The antibody covered a patch of the bacterial protein NrdH-redoxin made up of a helix rich in arginine and lysine, the loop that follows it, and a nearby strand. Every structure and binding outcome described here was predicted by computation, and none came from an assay.

Target sequence: MADTRLVIYSTPTCPYCKRAKEYLFRKGIPYAEHNVAADRDAAREMVKKSGQLSVPVITIDDKVIVGFNQTQLDRLLSTPRRALEPGAPSSGPGNNNRGLI

Starting antibody Fv: VH: QVQLVQSGAEVKKPGASVKLSCKASGYTFTDYHIHWVRQAPGQSLEWLGWILPSDGNTQYSQKFQDRVTITRDTSARTSYMELSSLRSGDTAVYFCARNGDDFLDMELQYWGKGTLVTVSS VL: DIQMTQSPDSLAVSLGERATINCKSSQSVYSYLALKYLLAWYQQKPGQPPKVLIYWASTRFSGVPDRFSASGSGTDFTLTISSLQAADVAVYYCHQSGFFPPTFGQGTKVEIK

The two are predicted to dock like this:
């Protein structure tokens, strides 16, 4: 089992799927891949997550991204996953501290 | 048989909210997205959003995302759609609908009868 | 968002004659998973919800009469009623479900001339 936060649902013939994987490779971002043309259970899972038959579908942690949206990917991949956990007051503006908690 | 039974007509004033219901029967409620679609008098159909009842995940039309909330109660097999900050342009028939039986059937095969919401001062 | 543009907005056709409705999408609605154009046609009569006629651009839904047919590829799609009957007086909508958000055409009202 790969310890990756990013999953891509793709088909071999989809041009945007190829572009998405090329982008992830150039950025050095590890990912798991489901070939939904060959894996019907993964295809069904993709449709449940996205509500659509469009490929690619990319999940990062719990967020679902439909299609290859490089701007949205850049934003989600630049956000520190655990930067907000150190117990900073949630009501305070802008929490860049690595406070305890 | 798949049935979607919707709540009754509503009359609201501008600025209010409305919460509509859609009770499903005849299938496994948690397995299928429920869509909400509206139609103003004499106008086309306009998609509002969907919910997957198994996990409560939603997607909303960008036009409505600041005012619409779609929820469900799995024990009651019911989806709810709430629209806030109502204005006269929100006068419409609001439908709930479900995709076809196979996961590849993205067309909306099953429709409720619709709920008329009238927004007037 | 993918814009769905129907033409004409309204259409008057004599009983027994052919009615043709066009739908153009602003971009492709092809699904590489389904290997189909995710384009559907709906019929709506007054006071009723829409009823699906065609899905996957050209596949007739179960129970839809043979006089309804549809075709298209790329961004251009057509619904045809080969011999209009009184029961076919309705508004017809095209609908794409291949890309978020799903979108409908503005509708075409079909009447008897």
């Amino acid at each position: 089992m790969a310890d990756t936060r990013l999953v891509i649902y793709s088909t071999p013939t989809c041009p945007y799927c190829k572009r998405a994987k090329e982008y992830l490779f150039r950025k050095g971002i590890p990912y798991a891949e489901h070939n939904v043309a060959a894996d019907r259970d993964a295809a069904r899972e993709m449709v449940k997550k996205s509500g659509q038959l469009s490929v690619p579908v990319i999940t990062i942690d719990d967020k679902v991204i439909v299609g290859f949206n490089q701007t949205q990917l850049d934003r989600l991949l630049s956000t520190p996953r655990r930067a907000l956990e150190p117990g900073a007051p949630s009501s305070g503006p802008g929490n860049n501290n690595r406070g305890l908690i | 048989q798949v049935q979607l039974v919707q709540s009754g007509a509503e009359v609201k004033k501008p600025g209010a909210s409305v919460k509509l219901s859609c009770k499903a029967s005849g299938y496994t409620f948690t397995d299928y997205h429920i869509h909400w679609v509206r139609q103003a008098p004499g106008q086309s159909l306009e998609w509002l959003g969907w919910i997957l009842p198994s996990d409560g995940n939603t997607q909303y039309s960008q036009k409505f995302q600041d005012r619409v909330t779609i929820t469900r109660d799995t024990s009651a097999r019911t989806s709810y759609m709430e629209l806030s900050s109502l204005r006269s342009g929100d006068t419409a028939v609001y439908f709930c609908a479900r995709n076809g039986d196979d996961f590849l059937d993205m067309e909306l095969q099953y429709w409720g009868k619709g709920t008329l919401v009238t927004v007037s001062s | 968002d993918i814009q769905m543009t129907q033409s004409p907005d309204s259409l008057a056709v004599s009983l027994g004659e052919r009615a043709t409705i066009n739908c153009k999408s602003s971009q492709s609605v092809y699904s590489y998973l389904a290997l189909k154009y995710l384009l559907a046609w709906y019929q709506q009569k007054p006071g009723q919800p829409p009823k699906v006629l065609i899905y996957w651009a050209s596949t007739r839904f179960s129970g839809v009469p043979d006089r309804f047919s549809a075709s298209g590829s790329g961004t251009d799609f057509t619904l045809t009623i080969s011999s209009l009957q009184a029961a076919d007086v309705a508004v017809y909508y095209c609908h794409q479900s291949g890309f978020f958000p799903p979108t409908f055409g503005q509708g075409t009202k079909v009447e008897i001339k």

Residues are numbered sequentially along each chain, not by an antibody scheme. At the outset, heavy-chain F103 lay against R40, A43, R44 and V47 of the target helix, while residues from both antibody chains gathered around L53 in the target loop. Each design was made from the best sequence so far, called the parent sequence.

The first design combined heavy-chain L52N with light-chain Y32F and L33I, and was predicted to bind more strongly than the parent sequence. In CDR-H2, leucine had rested against target K48, whereas asparagine hydrogen-bonded to the backbone of K48 and K49. Light-chain F32 lost the tyrosine's contacts with target C14 and P15, and light-chain I33 kept target V36 and L53 but lost A43. The pose shifted, moving the hydrogen bond of heavy-chain H33 from the backbone of target K48 to that of G51. Pairing an amide with exposed backbone plausibly helped, though no mutation was tested alone. All three were carried forward.

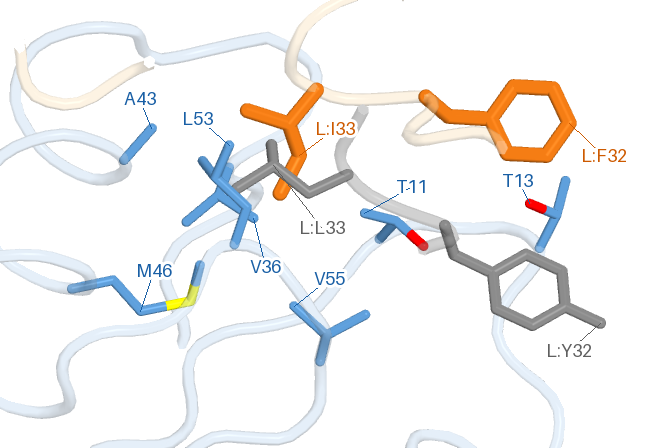
Light-chain L33I and Y32F are shown near target V36, A43 and L53, with old side chains gray, new ones orange and target residues blue. Only one of the repeated predictions is pictured each time, with dashes for its possible hydrogen bonds; a bond that most other predictions lack is treated as absent in the text.

Heavy-chain L104Y, in CDR-H3, was a loss for predicted binding. Both side chains lay against target L53, so the contacts did not explain the result. The larger, more polar ring may have fitted less well.

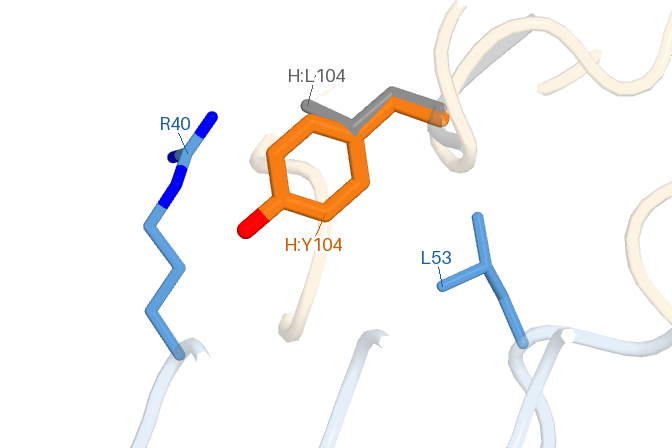
Heavy-chain L104Y is shown with target R40 and L53.

With heavy-chain Y32H and F103I in place, modelled binding was weaker than for the parent sequence. Neither residue at position 32 touched the target steadily. Isoleucine kept target R44 and V47 and reached K48, but gave up the phenylalanine's contacts with R40, A43 and L53. The pose shifted, and heavy-chain H33 left target S50 and G51 for K48. A new salt bridge from heavy-chain D102 to target R44 apparently did not compensate.

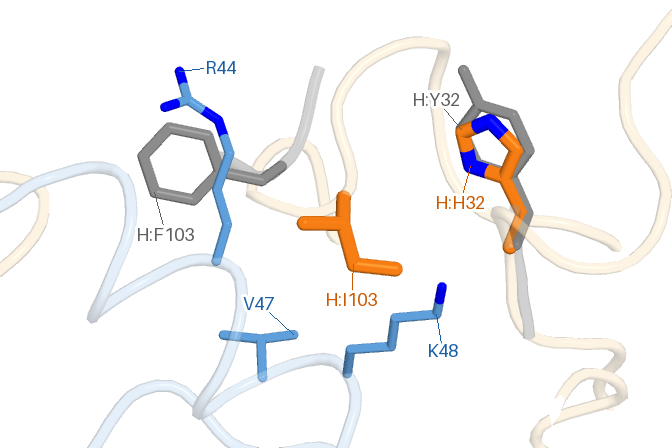
Heavy-chain F103I and Y32H are shown with target R44, V47 and K48.

The computed effect of heavy-chain H33Q with F103D was highly unfavorable. In CDR-H1, glutamine still touched target G51 but lacked the histidine's backbone hydrogen bond and its contact with S50. Aspartate formed a salt bridge with target R44 and lost the ring's other partners. Matching the helix's charge probably could not repay these combined losses.

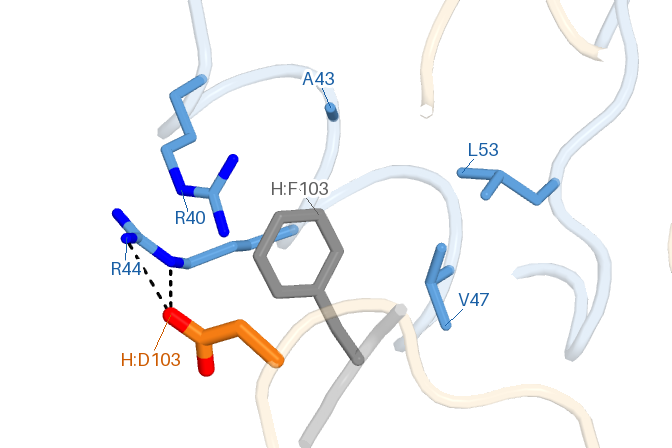
Heavy-chain F103D is shown with target R40, A43, R44, V47 and L53.

Heavy-chain N99K kept predicted affinity about the same. Asparagine had made no lasting contact, and lysine only grazed target V47. Elsewhere, gains such as heavy-chain M106 meeting V47 came with the loss of contact between heavy-chain F103 and target L53. The mutation was not retained.

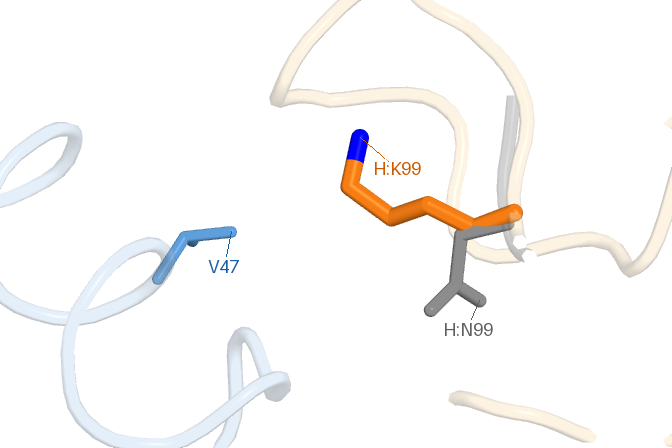
Heavy-chain N99K is shown beside target V47.

Heavy-chain N57Q together with light-chain F99N strengthened predicted binding. In CDR-H2, asparagine had hydrogen-bonded to the backbone of target D62 and leaned on V64. Glutamine, one methylene longer, kept both contacts and also bonded to the V64 backbone. Light-chain N99 merely brushed target S54, where phenylalanine had packed. Better reach to the strand was a likely explanation, although the mutations were not separated. Both joined the parent sequence.

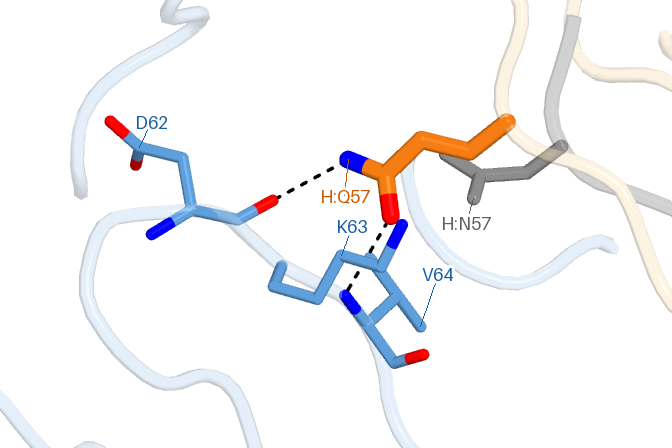
Heavy-chain N57Q is shown with target D62, K63 and V64.

The design carrying heavy-chain F103I and M106Q with light-chain G98A was predicted to bind far less strongly than the parent sequence. Isoleucine exchanged target A43 for K48, glutamine kept target L53 but lost the methionine's contact with Q52, and alanine lacked the glycine's backbone hydrogen bond to target S54. The pose shifted, again drawing heavy-chain H33 away from target G51. The fit to both helix and loop seemed to have suffered.

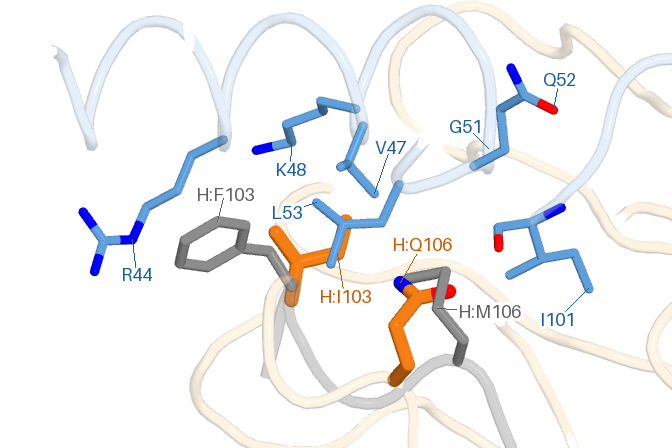
Heavy-chain F103I and M106Q are shown with target R44, V47, K48, Q52 and L53.

Heavy-chain M106Q with light-chain S31N and G98A amounted to a loss for modelled binding. Light-chain N31 packed against target L53 and hydrogen-bonded to its backbone, where serine had hardly reached. However, glutamine again lost target Q52, alanine made no steady contact, and heavy-chain H33 left target G51 as the pose moved. Methionine's flexible, nonpolar side chain may have suited this loop better than an amide.

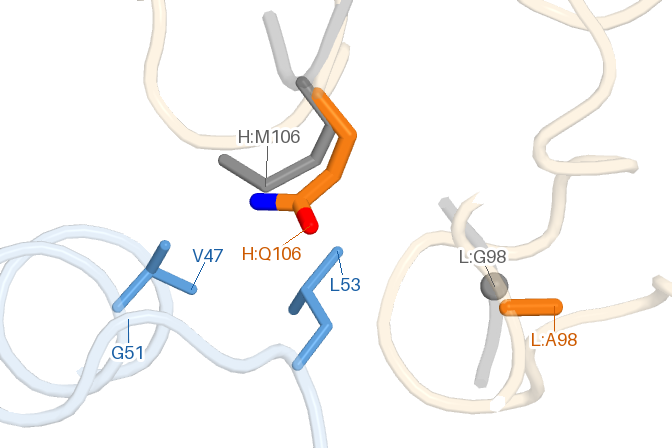
Heavy-chain M106Q and light-chain G98A are shown with target V47, G51 and L53.

With heavy-chain H33N and M106N in place, computed binding was far weaker. Heavy-chain N33 scarcely reached target G51, while N106 bonded to that glycine's backbone but gave up packing against target Q52 and L53. In the shifted pose, heavy-chain L104 also lost target L53. The two short amides probably filled the interface poorly.

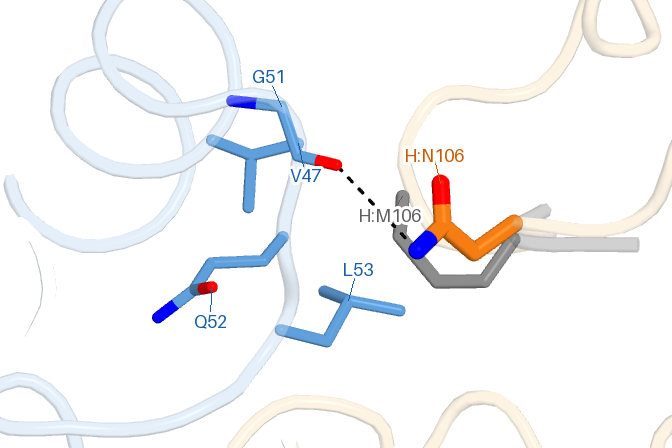
Heavy-chain M106N is shown with target V47, G51, Q52 and L53.

The predicted effect of heavy-chain F103I alone was strongly unfavorable. Its contacts slid from target A43, R44 and V47 to R44, V47 and K48, and the pose shifted, with heavy-chain H33 leaving target S50 and G51. Hydrophobicity was evidently not enough here. A flat ring probably covered the helix in a way that a shorter, branched side chain could not.

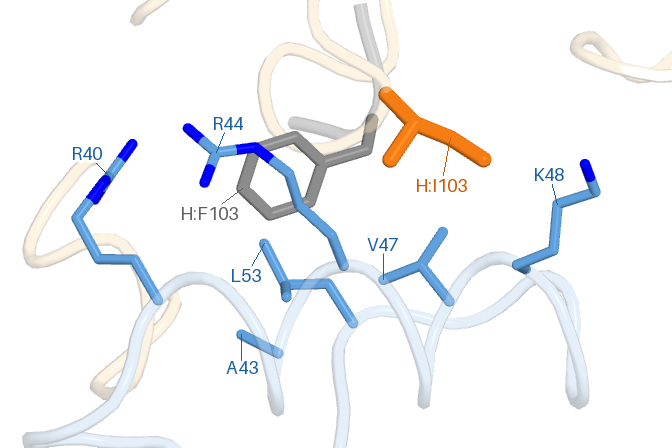
Heavy-chain F103I is shown with target R40, A43, R44, V47, K48 and L53.

Light-chain G98A by itself kept predicted affinity essentially unchanged and was not adopted. The hydrogen bond from this CDR-L3 backbone to target S54 survived the added methyl group. The earlier losses involving G98A therefore probably arose from the accompanying mutations, or from their combination with it.

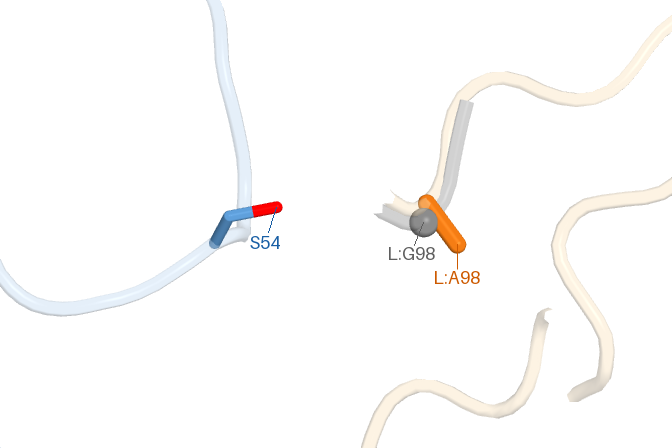
Light-chain G98A is shown beside target S54.

Heavy-chain D31E with light-chain N99L left modelled binding much as it was. Glutamate only brushed target K48, with which aspartate had formed a salt bridge, and leucine touched target S54 as lightly as asparagine had. The bridge may have been worth little, as is common where water competes for the charges. Neither mutation was kept.

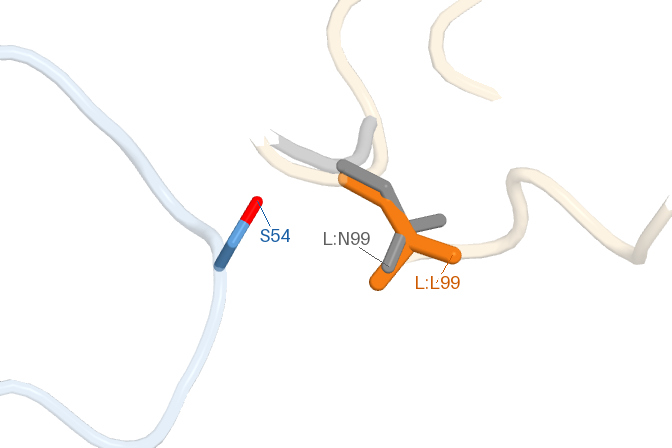
Light-chain N99L is shown beside target S54.

The heavy-chain W50N design was predicted to bind more strongly than the parent sequence, and replaced it. Tryptophan had pressed against target G51 and Q52, whereas asparagine only grazed S50 and G51. The pose shifted, and light-chain F100 gained packing against target Q52 and a backbone hydrogen bond to S54. Removing the bulky indole from CDR-H2 may have let the target loop settle against the light chain.

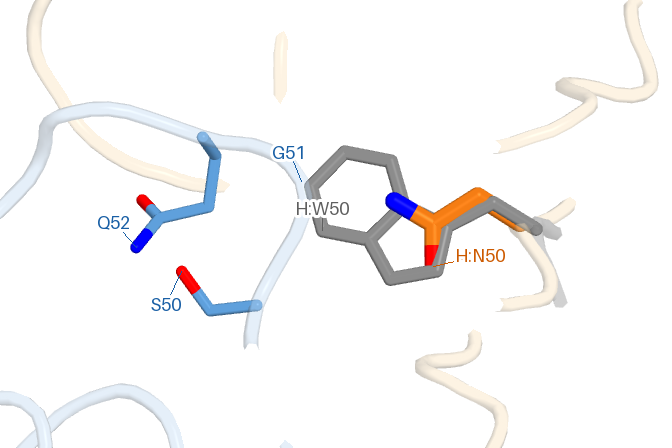
Heavy-chain W50N is shown with target S50, G51 and Q52.

Heavy-chain S54R and N99E with light-chain F100Q were a loss for predicted binding. The two heavy-chain positions went from faint contact with target K48 and G51, respectively, to no steady contact. Light-chain Q100 kept target V66 but lost Q52, I101 and the backbone hydrogen bond to target S54. Removal of the ring was the likeliest cause, though it was not isolated.

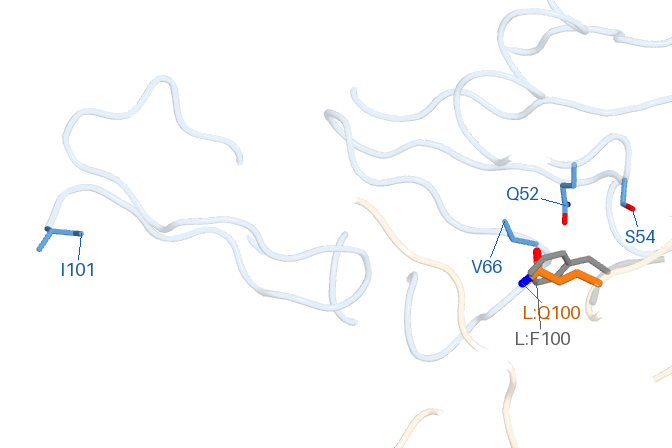
Light-chain F100Q is shown with target Q52, S54, V66 and I101.

With heavy-chain F103V and L104T in place, computed binding was weaker. Threonine still met target L53, but valine lost target R40 and A43 and picked up K48, much as isoleucine had. The pose shifted, and light-chain G98 lost its hydrogen bond to target S54. The result was consistent with a preference for a broad ring on the helix, although threonine may have contributed.

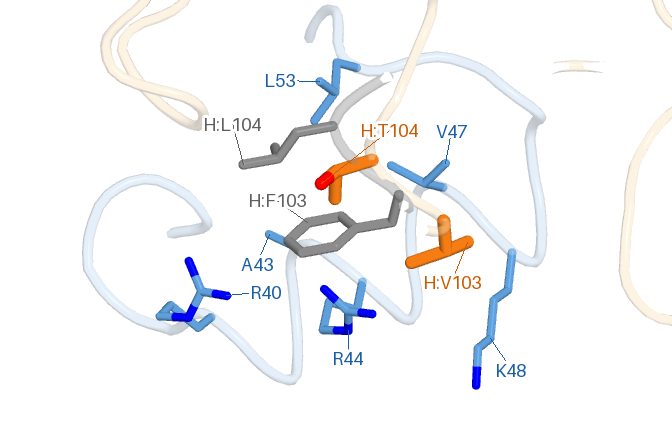
Heavy-chain F103V and L104T are shown with target R40, A43, R44, V47, K48 and L53.

The predicted effect of light-chain N99Q was neutral, and the parent sequence stood. Either amide only skimmed target S54. Light-chain G98 lost its bond to that serine and light-chain F100 lost target Q52, suggesting that neither contact was decisive.

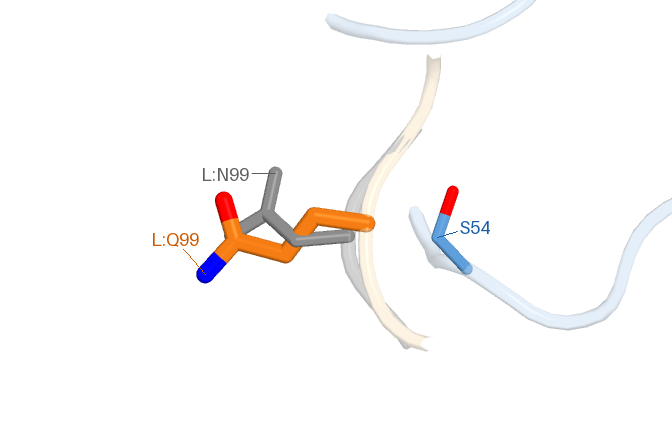
Light-chain N99Q is shown beside target S54.

The best design overall carried heavy-chain W50N, L52N and N57Q with light-chain Y32F, L33I and F99N. It was predicted to bind far more strongly than the starting antibody, and its interface was modelled with confidence.

Final sequence: VH: QVQLVQSGAEVKKPGASVKLSCKASGYTFTDYHIHWVRQAPGQSLEWLGNINPSDGQTQYSQKFQDRVTITRDTSARTSYMELSSLRSGDTAVYFCARNGDDFLDMELQYWGKGTLVTVSS VL: DIQMTQSPDSLAVSLGERATINCKSSQSVYSFIALKYLLAWYQQKPGQPPKVLIYWASTRFSGVPDRFSASGSGTDFTLTISSLQAADVAVYYCHQSGNFPPTFGQGTKVEIK

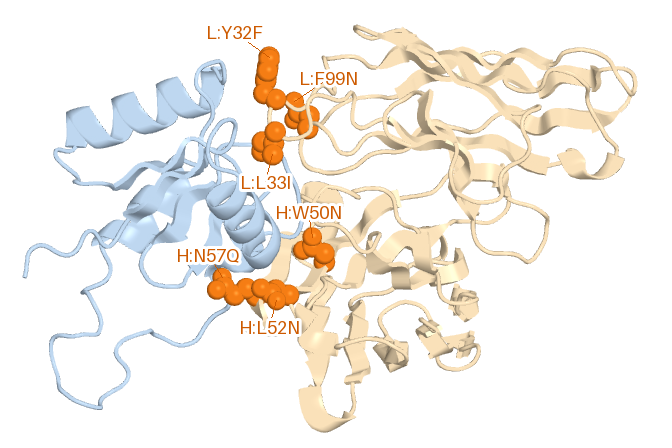
The final complex is shown with the target pale blue, the antibody pale orange and the side chains that differ from the start as orange spheres.

On the target helix, the predictions favored an aromatic ring at heavy-chain 103, spanning target R40, A43, R44 and V47. Around target L53 they favored nonpolar, nonaromatic side chains, supplied by heavy-chain L104 and M106 alongside light-chain I33 and L38, with the ring of light-chain F100 covering target Q52, V66 and I101. Exposed target backbone was best met by polar groups of suitable length: heavy-chain H33 at target G51, heavy-chain N52 at target K48, and heavy-chain Q57 at target D62 and V64. Heavy-chain 50 did better as asparagine than as tryptophan, while light-chain 99 tolerated several side chains. The predictions disfavored branched or acidic replacements for heavy-chain F103, tyrosine at heavy-chain 104, and combinations that put amides in place of heavy-chain H33, heavy-chain M106 or light-chain F100, even where a new hydrogen bond or salt bridge appeared.